Student: The target is a thioredoxin-dependent peroxiredoxin from Pseudomonadota: MSDTSKESLHKLLTDLHAHRIATYDPKALQINIDQRQLLVNTADVTRYPKVGDVLSSFSLHEVNDGAISLDQLVADGPAVLIFFRFAGCPACNIALPYYQRNLAPELQKLGATLIAVSPQVSDRLIDIKVRHNFDFKVASDIDNALARKLGILYSYSQAARDASIASGKTIGEVVGTGTWELPMPTVLVIDQERAVRFIDVSPDWLVRTEADVILNAVRQIGAHEQPAVAH

The starting binder is a nanobody: EVQLVESGGGLVQPGGSLRLSCAASGRTFSIFAMGWFRQAPGQEREFVALIFLFNDLTDYSDSAKGRFTISRDNAKNTVYLQMNSLKPEDTGVYFCAADTYDFPPYFYWGQGTQVTVSS

Backbone model:
Amino acid sequence: MSDTSKESLHKLLTDLHAHRIATYDPKALQINIDQRQLLVNTADVTRYPKVGDVLSSFSLHEVNDGAISLDQLVADGPAVLIFFRFAGCPACNIALPYYQRNLAPELQKLGATLIAVSPQVSDRLIDIKVRHNFDFKVASDIDNALARKLGILYSYSQAARDASIASGKTIGEVVGTGTWELPMPTVLVIDQERAVRFIDVSPDWLVRTEADVILNAVRQIGAHEQPAVAH
Amino acid sequence: EVQLVESGGGLVQPGGSLRLSCAASGRTFSIFAMGWFRQAPGQEREFVALIFLFNDLTDYSDSAKGRFTISRDNAKNTVYLQMNSLKPEDTGVYFCAADTYDFPPYFYWGQGTQVTVSS
């Protein structure tokens, strides 16, 4: 029995973490663990948009196609935005291919637009799209403008900053923003009226939203509206 | 840092085979995935194949599926690309790449090895 619906993002990310524990420098890993635990302990869900909120317009820079607005994203159906940290992020290189396999084909059938969003500058961000040959859009959120509006940014702890400097590569250099800020991974579903229909923020970037949860949220939009198959 | 050294490129006739190797050195314990990319003259670098070292999950481009196989040697931090049924369209410089847990995480490239498929 072919069973791609049983593939679990949680399992994939747990396997990544188990491999890091077994093979990676414990001091460097502890900085990562501490940062994730800090975010979990300090996350304030009241800062995020709520279901029913109507978003003001924004613009993103898709790595192949250039500028794309919220209006364009929702022109033909709901939009699913997947915020991720950056092209070099190990968990992102597992999660986005998982969404290519388990989310993107089903969203296409539902008439929804899928876009993955990171603050990384477009000419570096394109690397993750090329690396995995994604069929969906990948866009730069220039200067973290949208992520800041959504309240989903975090900044590196002092320990993480010190380690980055000691390694000779800061996250701001890698991402191209020049700052210590990254978005917490987030799934955001927006309908054609620009209303938030689903949001899930993952302060622990090794715990991310399963594809079936996203698909259920998109199907709920269809269940309350006339089908717009050719629009 | 991680250093990647490709080998095994060369000239081959259409329908032939080649086996590329990529040896990793340096901070190899931080590598979680390795892969192959290629670049023809005047074109962008394109994905060929990827293997995750922690669970051997593989991914292939559409053009590589069924003809190419990525594999690894657990003991040597080496990945291989077995290329069968080669076509002129496969001509290019093949680059090894590695994803690492480095802090911050980073993606490393090798220097590349030339593959030429021509009659």

Numbering each chain sequentially, without an antibody scheme, where do they meet?

Tutor: The binder's CDR1 and CDR2, with Tyr101 of CDR3, cover a patch around target Leu16, His19, Tyr24, Pro90 and Ile94. CDR3 also reaches the target's Ser167 to Val174 stretch and joins framework phenylalanines at target Arg131. Every verdict on binding is a prediction from a modelled interface, so neither structures nor outcomes are measured.

Student: In F32Y+D99H, binder Phe32 starts against target Leu16, Pro90 and Asn93, and binder Asp99 forms a salt bridge with target Arg131. Would this mutant bind less well than the start?

Tutor: No, it is predicted to bind better and becomes the reference, the design we build on. Tyr32 keeps the same neighbours, while His99 rests against Arg131 without the salt bridge. The added hydroxyl may suit the partly polar surroundings, but this pair cannot show which mutation helps.

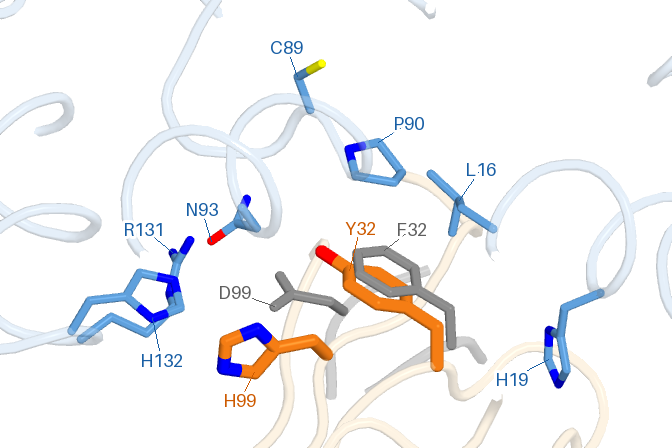
F32Y+D99H near target Leu16, Pro90, Asn93 and Arg131, with old side chains gray, new ones orange and target residues blue. Here and below, any dashes link polar atoms that lie close in one sampled model; the text goes by what most predictions agree on, which may be fewer bonds.

Student: Binder Tyr32 touches target Leu16, Pro90 and Asn93, and CDR3's Tyr106 touches target Gly88. With Y32S+Y106F, does the binder become less sticky?

Tutor: Yes, far less sticky by prediction, so the reference stays. No reliable bound arrangement emerges. Serine probably leaves a gap where the ring sat, though losing the hydroxyl at 106 could also matter.

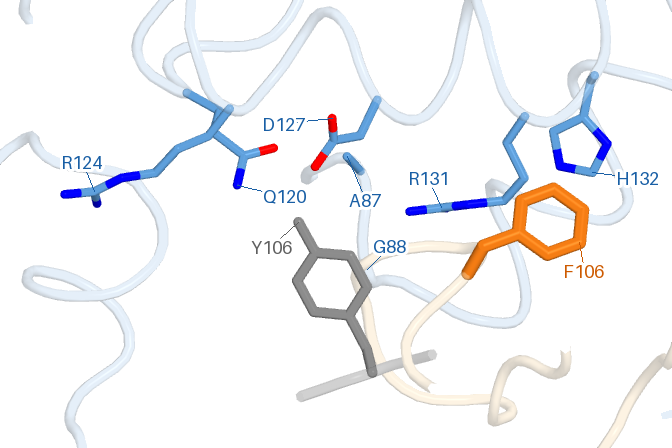
Y106F laid onto the reference pose, near target Gly88, Asp127 and Arg131.

Student: CDR1's Phe29 lies against target Thr23 and makes a backbone hydrogen bond to it. Is F29T expected to keep, gain or lose binding?

Tutor: It is likely to lose binding. Thr29 keeps the hydrogen bond but loses the packing, presumably because it is too short. Binder Tyr106 also leaves target Gly88, and new contacts from binder Phe103 to target Tyr156, Ala163 and Ser164 apparently fail to compensate.

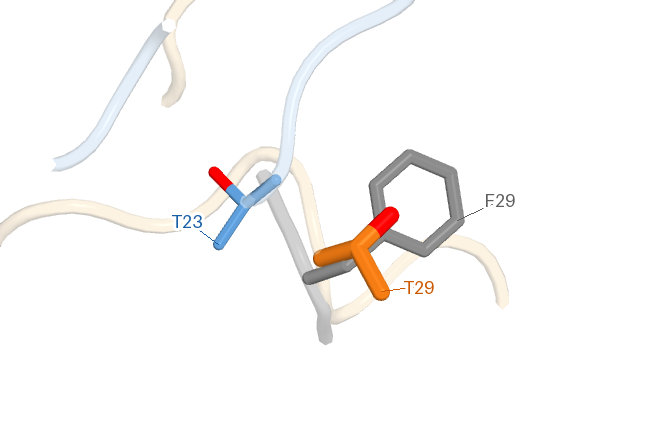
F29T beside target Thr23.

Student: Neighbouring Ser30 has no consistent target partner in the reference. Does S30G make a better, worse or equivalent binder?

Tutor: A worse one, as modelled. Gly30 only grazes target Thr23 and Tyr24, although binder Tyr101 gains a hydrogen bond to the target's Leu16 backbone and binder Phe103 reaches target Ala163. The contacts don't explain the loss; glycine may loosen CDR1.

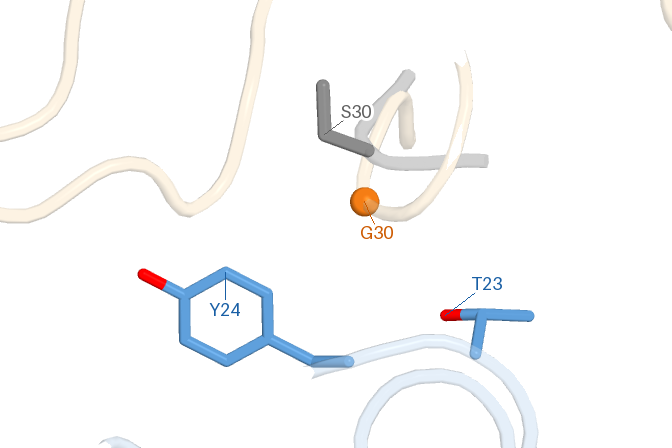
S30G beside target Thr23 and Tyr24.

Student: Y32T+Y101W replaces binder Tyr32, on target Leu16, Pro90 and Asn93, and binder Tyr101, which touches target Leu16, His19, Arg20, Tyr24 and Pro90 and hydrogen-bonds to His19. Beneficial, detrimental or neutral?

Tutor: The prediction is strongly detrimental, with no trustworthy placement on the target. Threonine may underfill its space and tryptophan may crowd its own, but their effects cannot be separated.

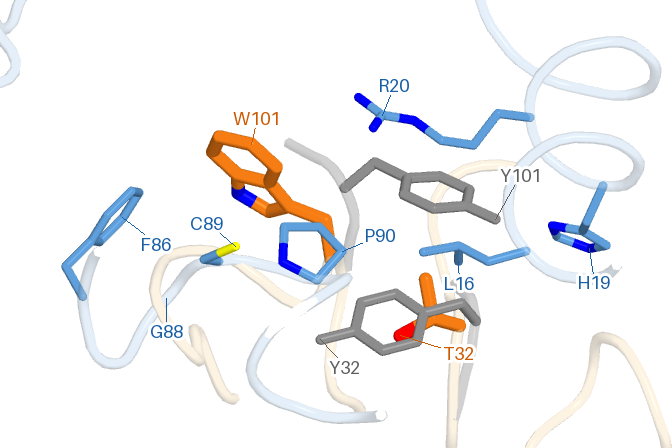
Y32T+Y101W laid onto the reference pose, near target Leu16, His19, Arg20 and Pro90.

Student: Y32R+F107W changes that same Tyr32 along with CDR3's Phe107, which leans on target Arg131. How does it fare against the reference?

Tutor: It is predicted to fare far worse, and its position is too uncertain to read contacts. Arginine would bring charge beside the nonpolar target Leu16 and Pro90, and the bulkier tryptophan might fit poorly too.

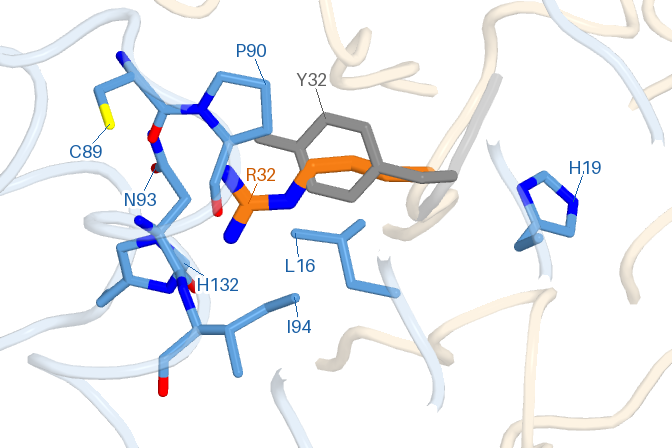
Y32R laid onto the reference pose, near target Leu16, Pro90, Asn93 and Ile94.

Student: CDR3's Phe103 holds no steady contact in the reference. Would F103Y bind less well?

Tutor: Yes, less well in the model. Tyr103 merely brushes target Ser164 and Ser167. Binder Phe47 gains contact with target Arg131, and binder Tyr101 bonds to the target's Leu16 backbone, so the contacts offer little explanation. Perhaps the hydroxyl gives up water without finding a good partner.

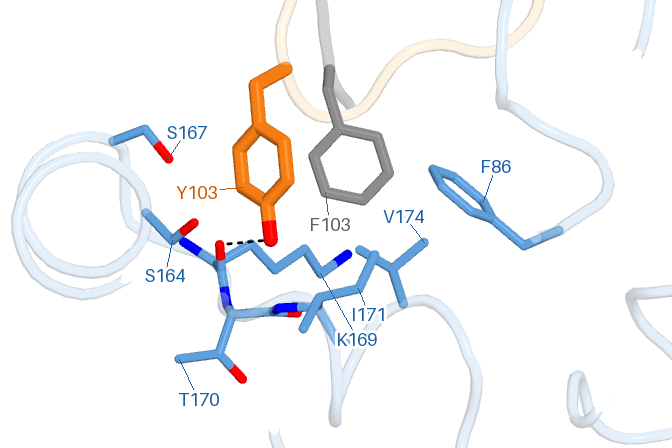
F103Y near target Ser164, Ser167, Thr170 and Ile171.

Student: Y32D+F54L alters Tyr32 again, on its patch around target Pro90, plus CDR2's Phe54, which covers target Asp15, Leu16, His19 and Ile94. Does the binder become less sticky?

Tutor: Yes, it is expected to be much less sticky, and no credible complex is found. Burying aspartate is probably costly, and leucine offers less surface than phenylalanine. Each mutant lacking a ring at 32 has fared badly, though always alongside another mutation.

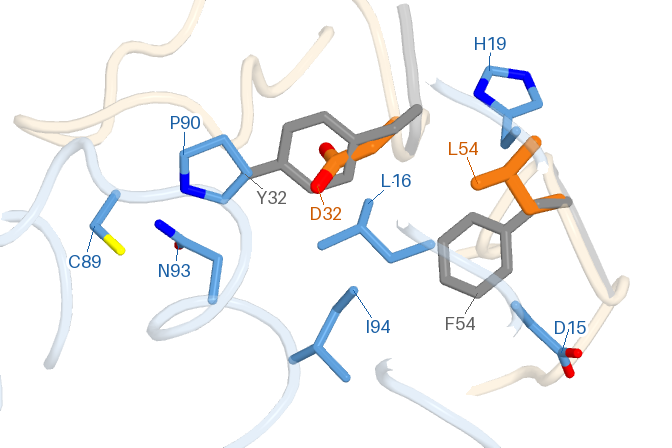
Y32D+F54L laid onto the reference pose, near target Asp15, Leu16, His19 and Ile94.

Student: Binder Tyr106 sits against target Gly88. Should Y106T keep, gain or lose binding?

Tutor: It is predicted to gain binding and becomes the reference. Thr106 has no lasting target contact, but binder Phe103 now settles against target Ser164, Thr170 and Ile171. A smaller, branched residue may let CDR3 seat that ring better.

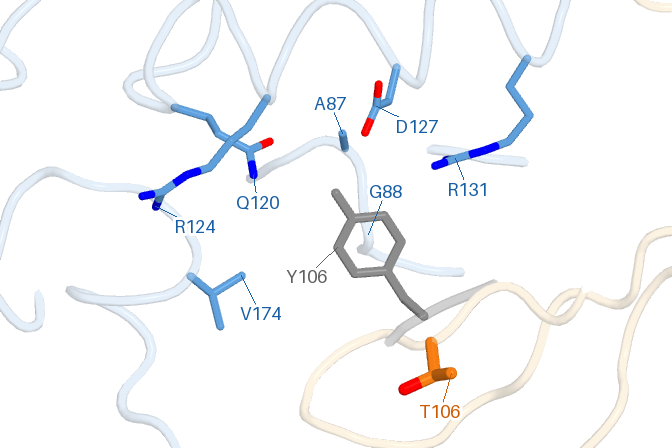
Y106T near target Ala87, Gly88 and Val174.

Student: CDR2's Asp59 only skims target Arg101. Is D59P better, worse or equivalent?

Tutor: Far worse, by prediction. Pro59 skims Arg101 just as lightly, so contacts don't account for it. Proline restricts the backbone and lacks an amide hydrogen, which could distort this strand; it also removes a negative charge near the arginine.

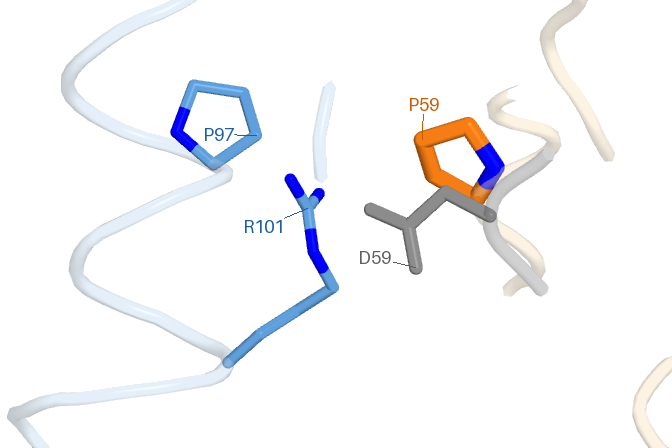
D59P near target Pro97 and Arg101.

Student: Binder His99 rests on target Arg131, and H99D restores the starting residue. Which label fits: beneficial, detrimental or neutral?

Tutor: Beneficial, as computed, and this is the new reference. Asp99 recovers the salt bridge, which probably suits arginine better than a mostly neutral histidine does. Binder Phe29 also gains packing against target Thr23, and binder Asp102 a hydrogen bond to target Tyr24. This suggests F32Y drove the earlier paired gain, although position 106 has changed since.

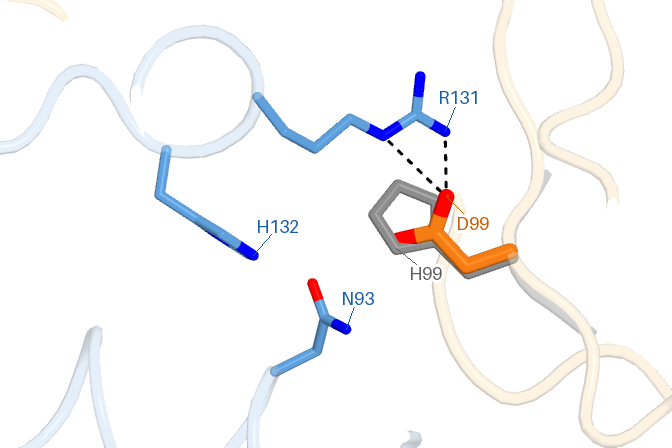
H99D near target Asn93, Arg131 and His132.

Student: Binder Tyr101 now hydrogen-bonds to target His19 and the Leu16 backbone, while nestling among those residues, Arg20, Tyr24 and Pro90. How does Y101L fare?

Tutor: Far worse in the prediction, with no dependable pose. This mutation isolates position 101: leucine is hydrophobic, but the site probably needs tyrosine's broad ring, its hydroxyl, or both.

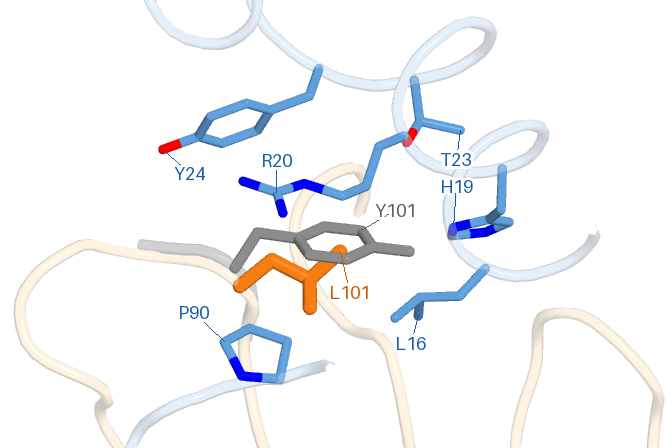
Y101L laid onto the reference pose, near target Leu16, His19, Arg20 and Tyr24.

Student: In this reference, binder Ser30 touches target Tyr24, and binder Phe103 lies against target Ser164, Thr170, Ile171 and Val174. Would S30G+F103Y bind less well?

Tutor: Yes, predicted binding is much weaker. Gly30 has no stable contact, and Tyr103 shifts to target Ala163, with a backbone hydrogen bond to target Ser167. Binder Pro105 gains target Phe86, but binder Asp102 and Pro104 lose their respective contacts with target Tyr24 and Ser167. The hydroxyl may draw the ring away from its partly nonpolar seat.

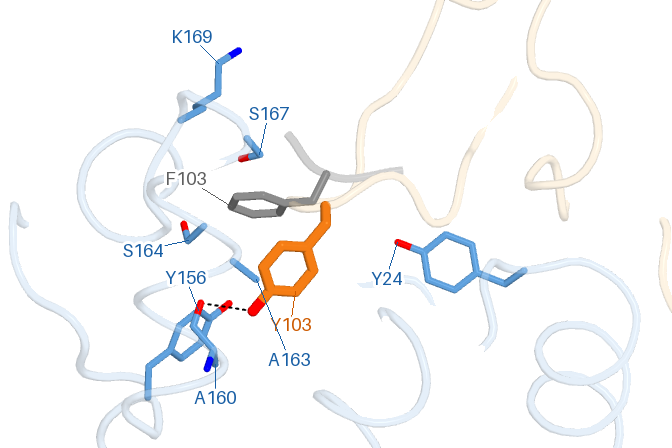
F103Y near target Ala163, Ser164 and Ser167.

Student: And S30G alone, now that binder Ser30 touches target Tyr24: is it expected to keep, gain or lose binding?

Tutor: It is likely to lose binding, though less than the pair, implying that F103Y adds harm there. Gly30 scarcely reaches target Thr23, binder Phe29 loses its packing and backbone bond to Thr23, and binder Asp102 loses its bond to Tyr24. Glycine is disfavoured whether or not Ser30 touches the target, suggesting that serine helps hold the loop's shape.

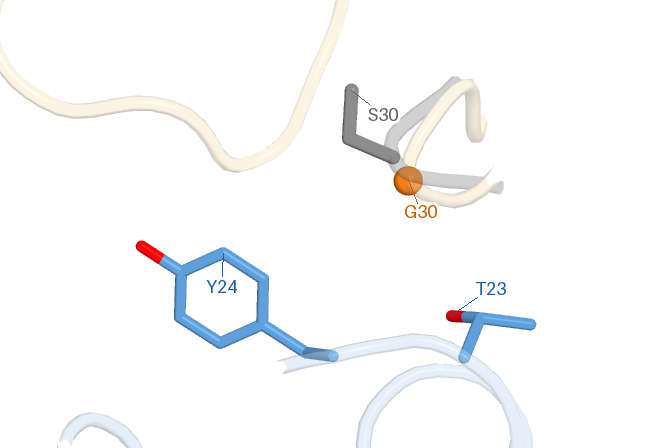
S30G next to target Thr23 and Tyr24.

Student: Which design comes out best overall?

Tutor: The one carrying F32Y+Y106T, with Asp99 restored. It is predicted to bind far better than the start, with a confidently modelled interface. Its sequence is: EVQLVESGGGLVQPGGSLRLSCAASGRTFSIYAMGWFRQAPGQEREFVALIFLFNDLTDYSDSAKGRFTISRDNAKNTVYLQMNSLKPEDTGVYFCAADTYDFPPTFYWGQGTQVTVSS

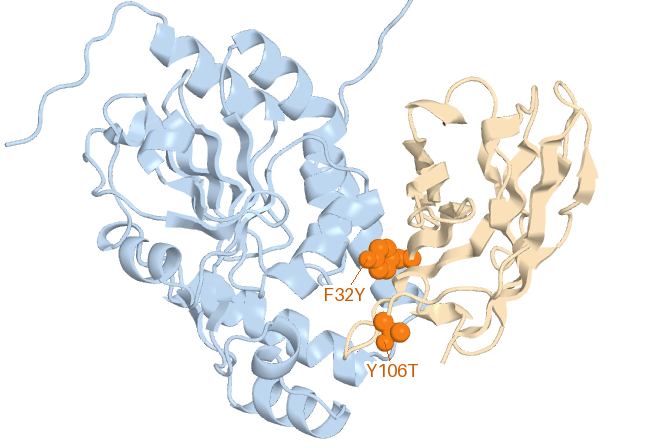
The final complex, with the target pale blue, the binder pale orange and the side chains changed by F32Y+Y106T as orange spheres.

Student: So what does this target want from a binder?

Tutor: The predictions favor aromatic rings over the target's Leu16, His19, Pro90 and Ile94 patch. Binder Tyr101, with its hydrogen bonds, has the clearest support, while the evidence for Tyr32 and Phe54 comes from paired mutations. They also favor an acidic Asp99 facing target Arg131, Phe29 and Ser30 beside target Thr23 and Tyr24, and Phe103 against target Ile171 and Val174, apparently helped by a compact threonine at binder position 106.

In the binder, they argue against losing the ring at 29 or 101, and probably at 32, and against glycine at 30, proline at 59 or an added hydroxyl at 103.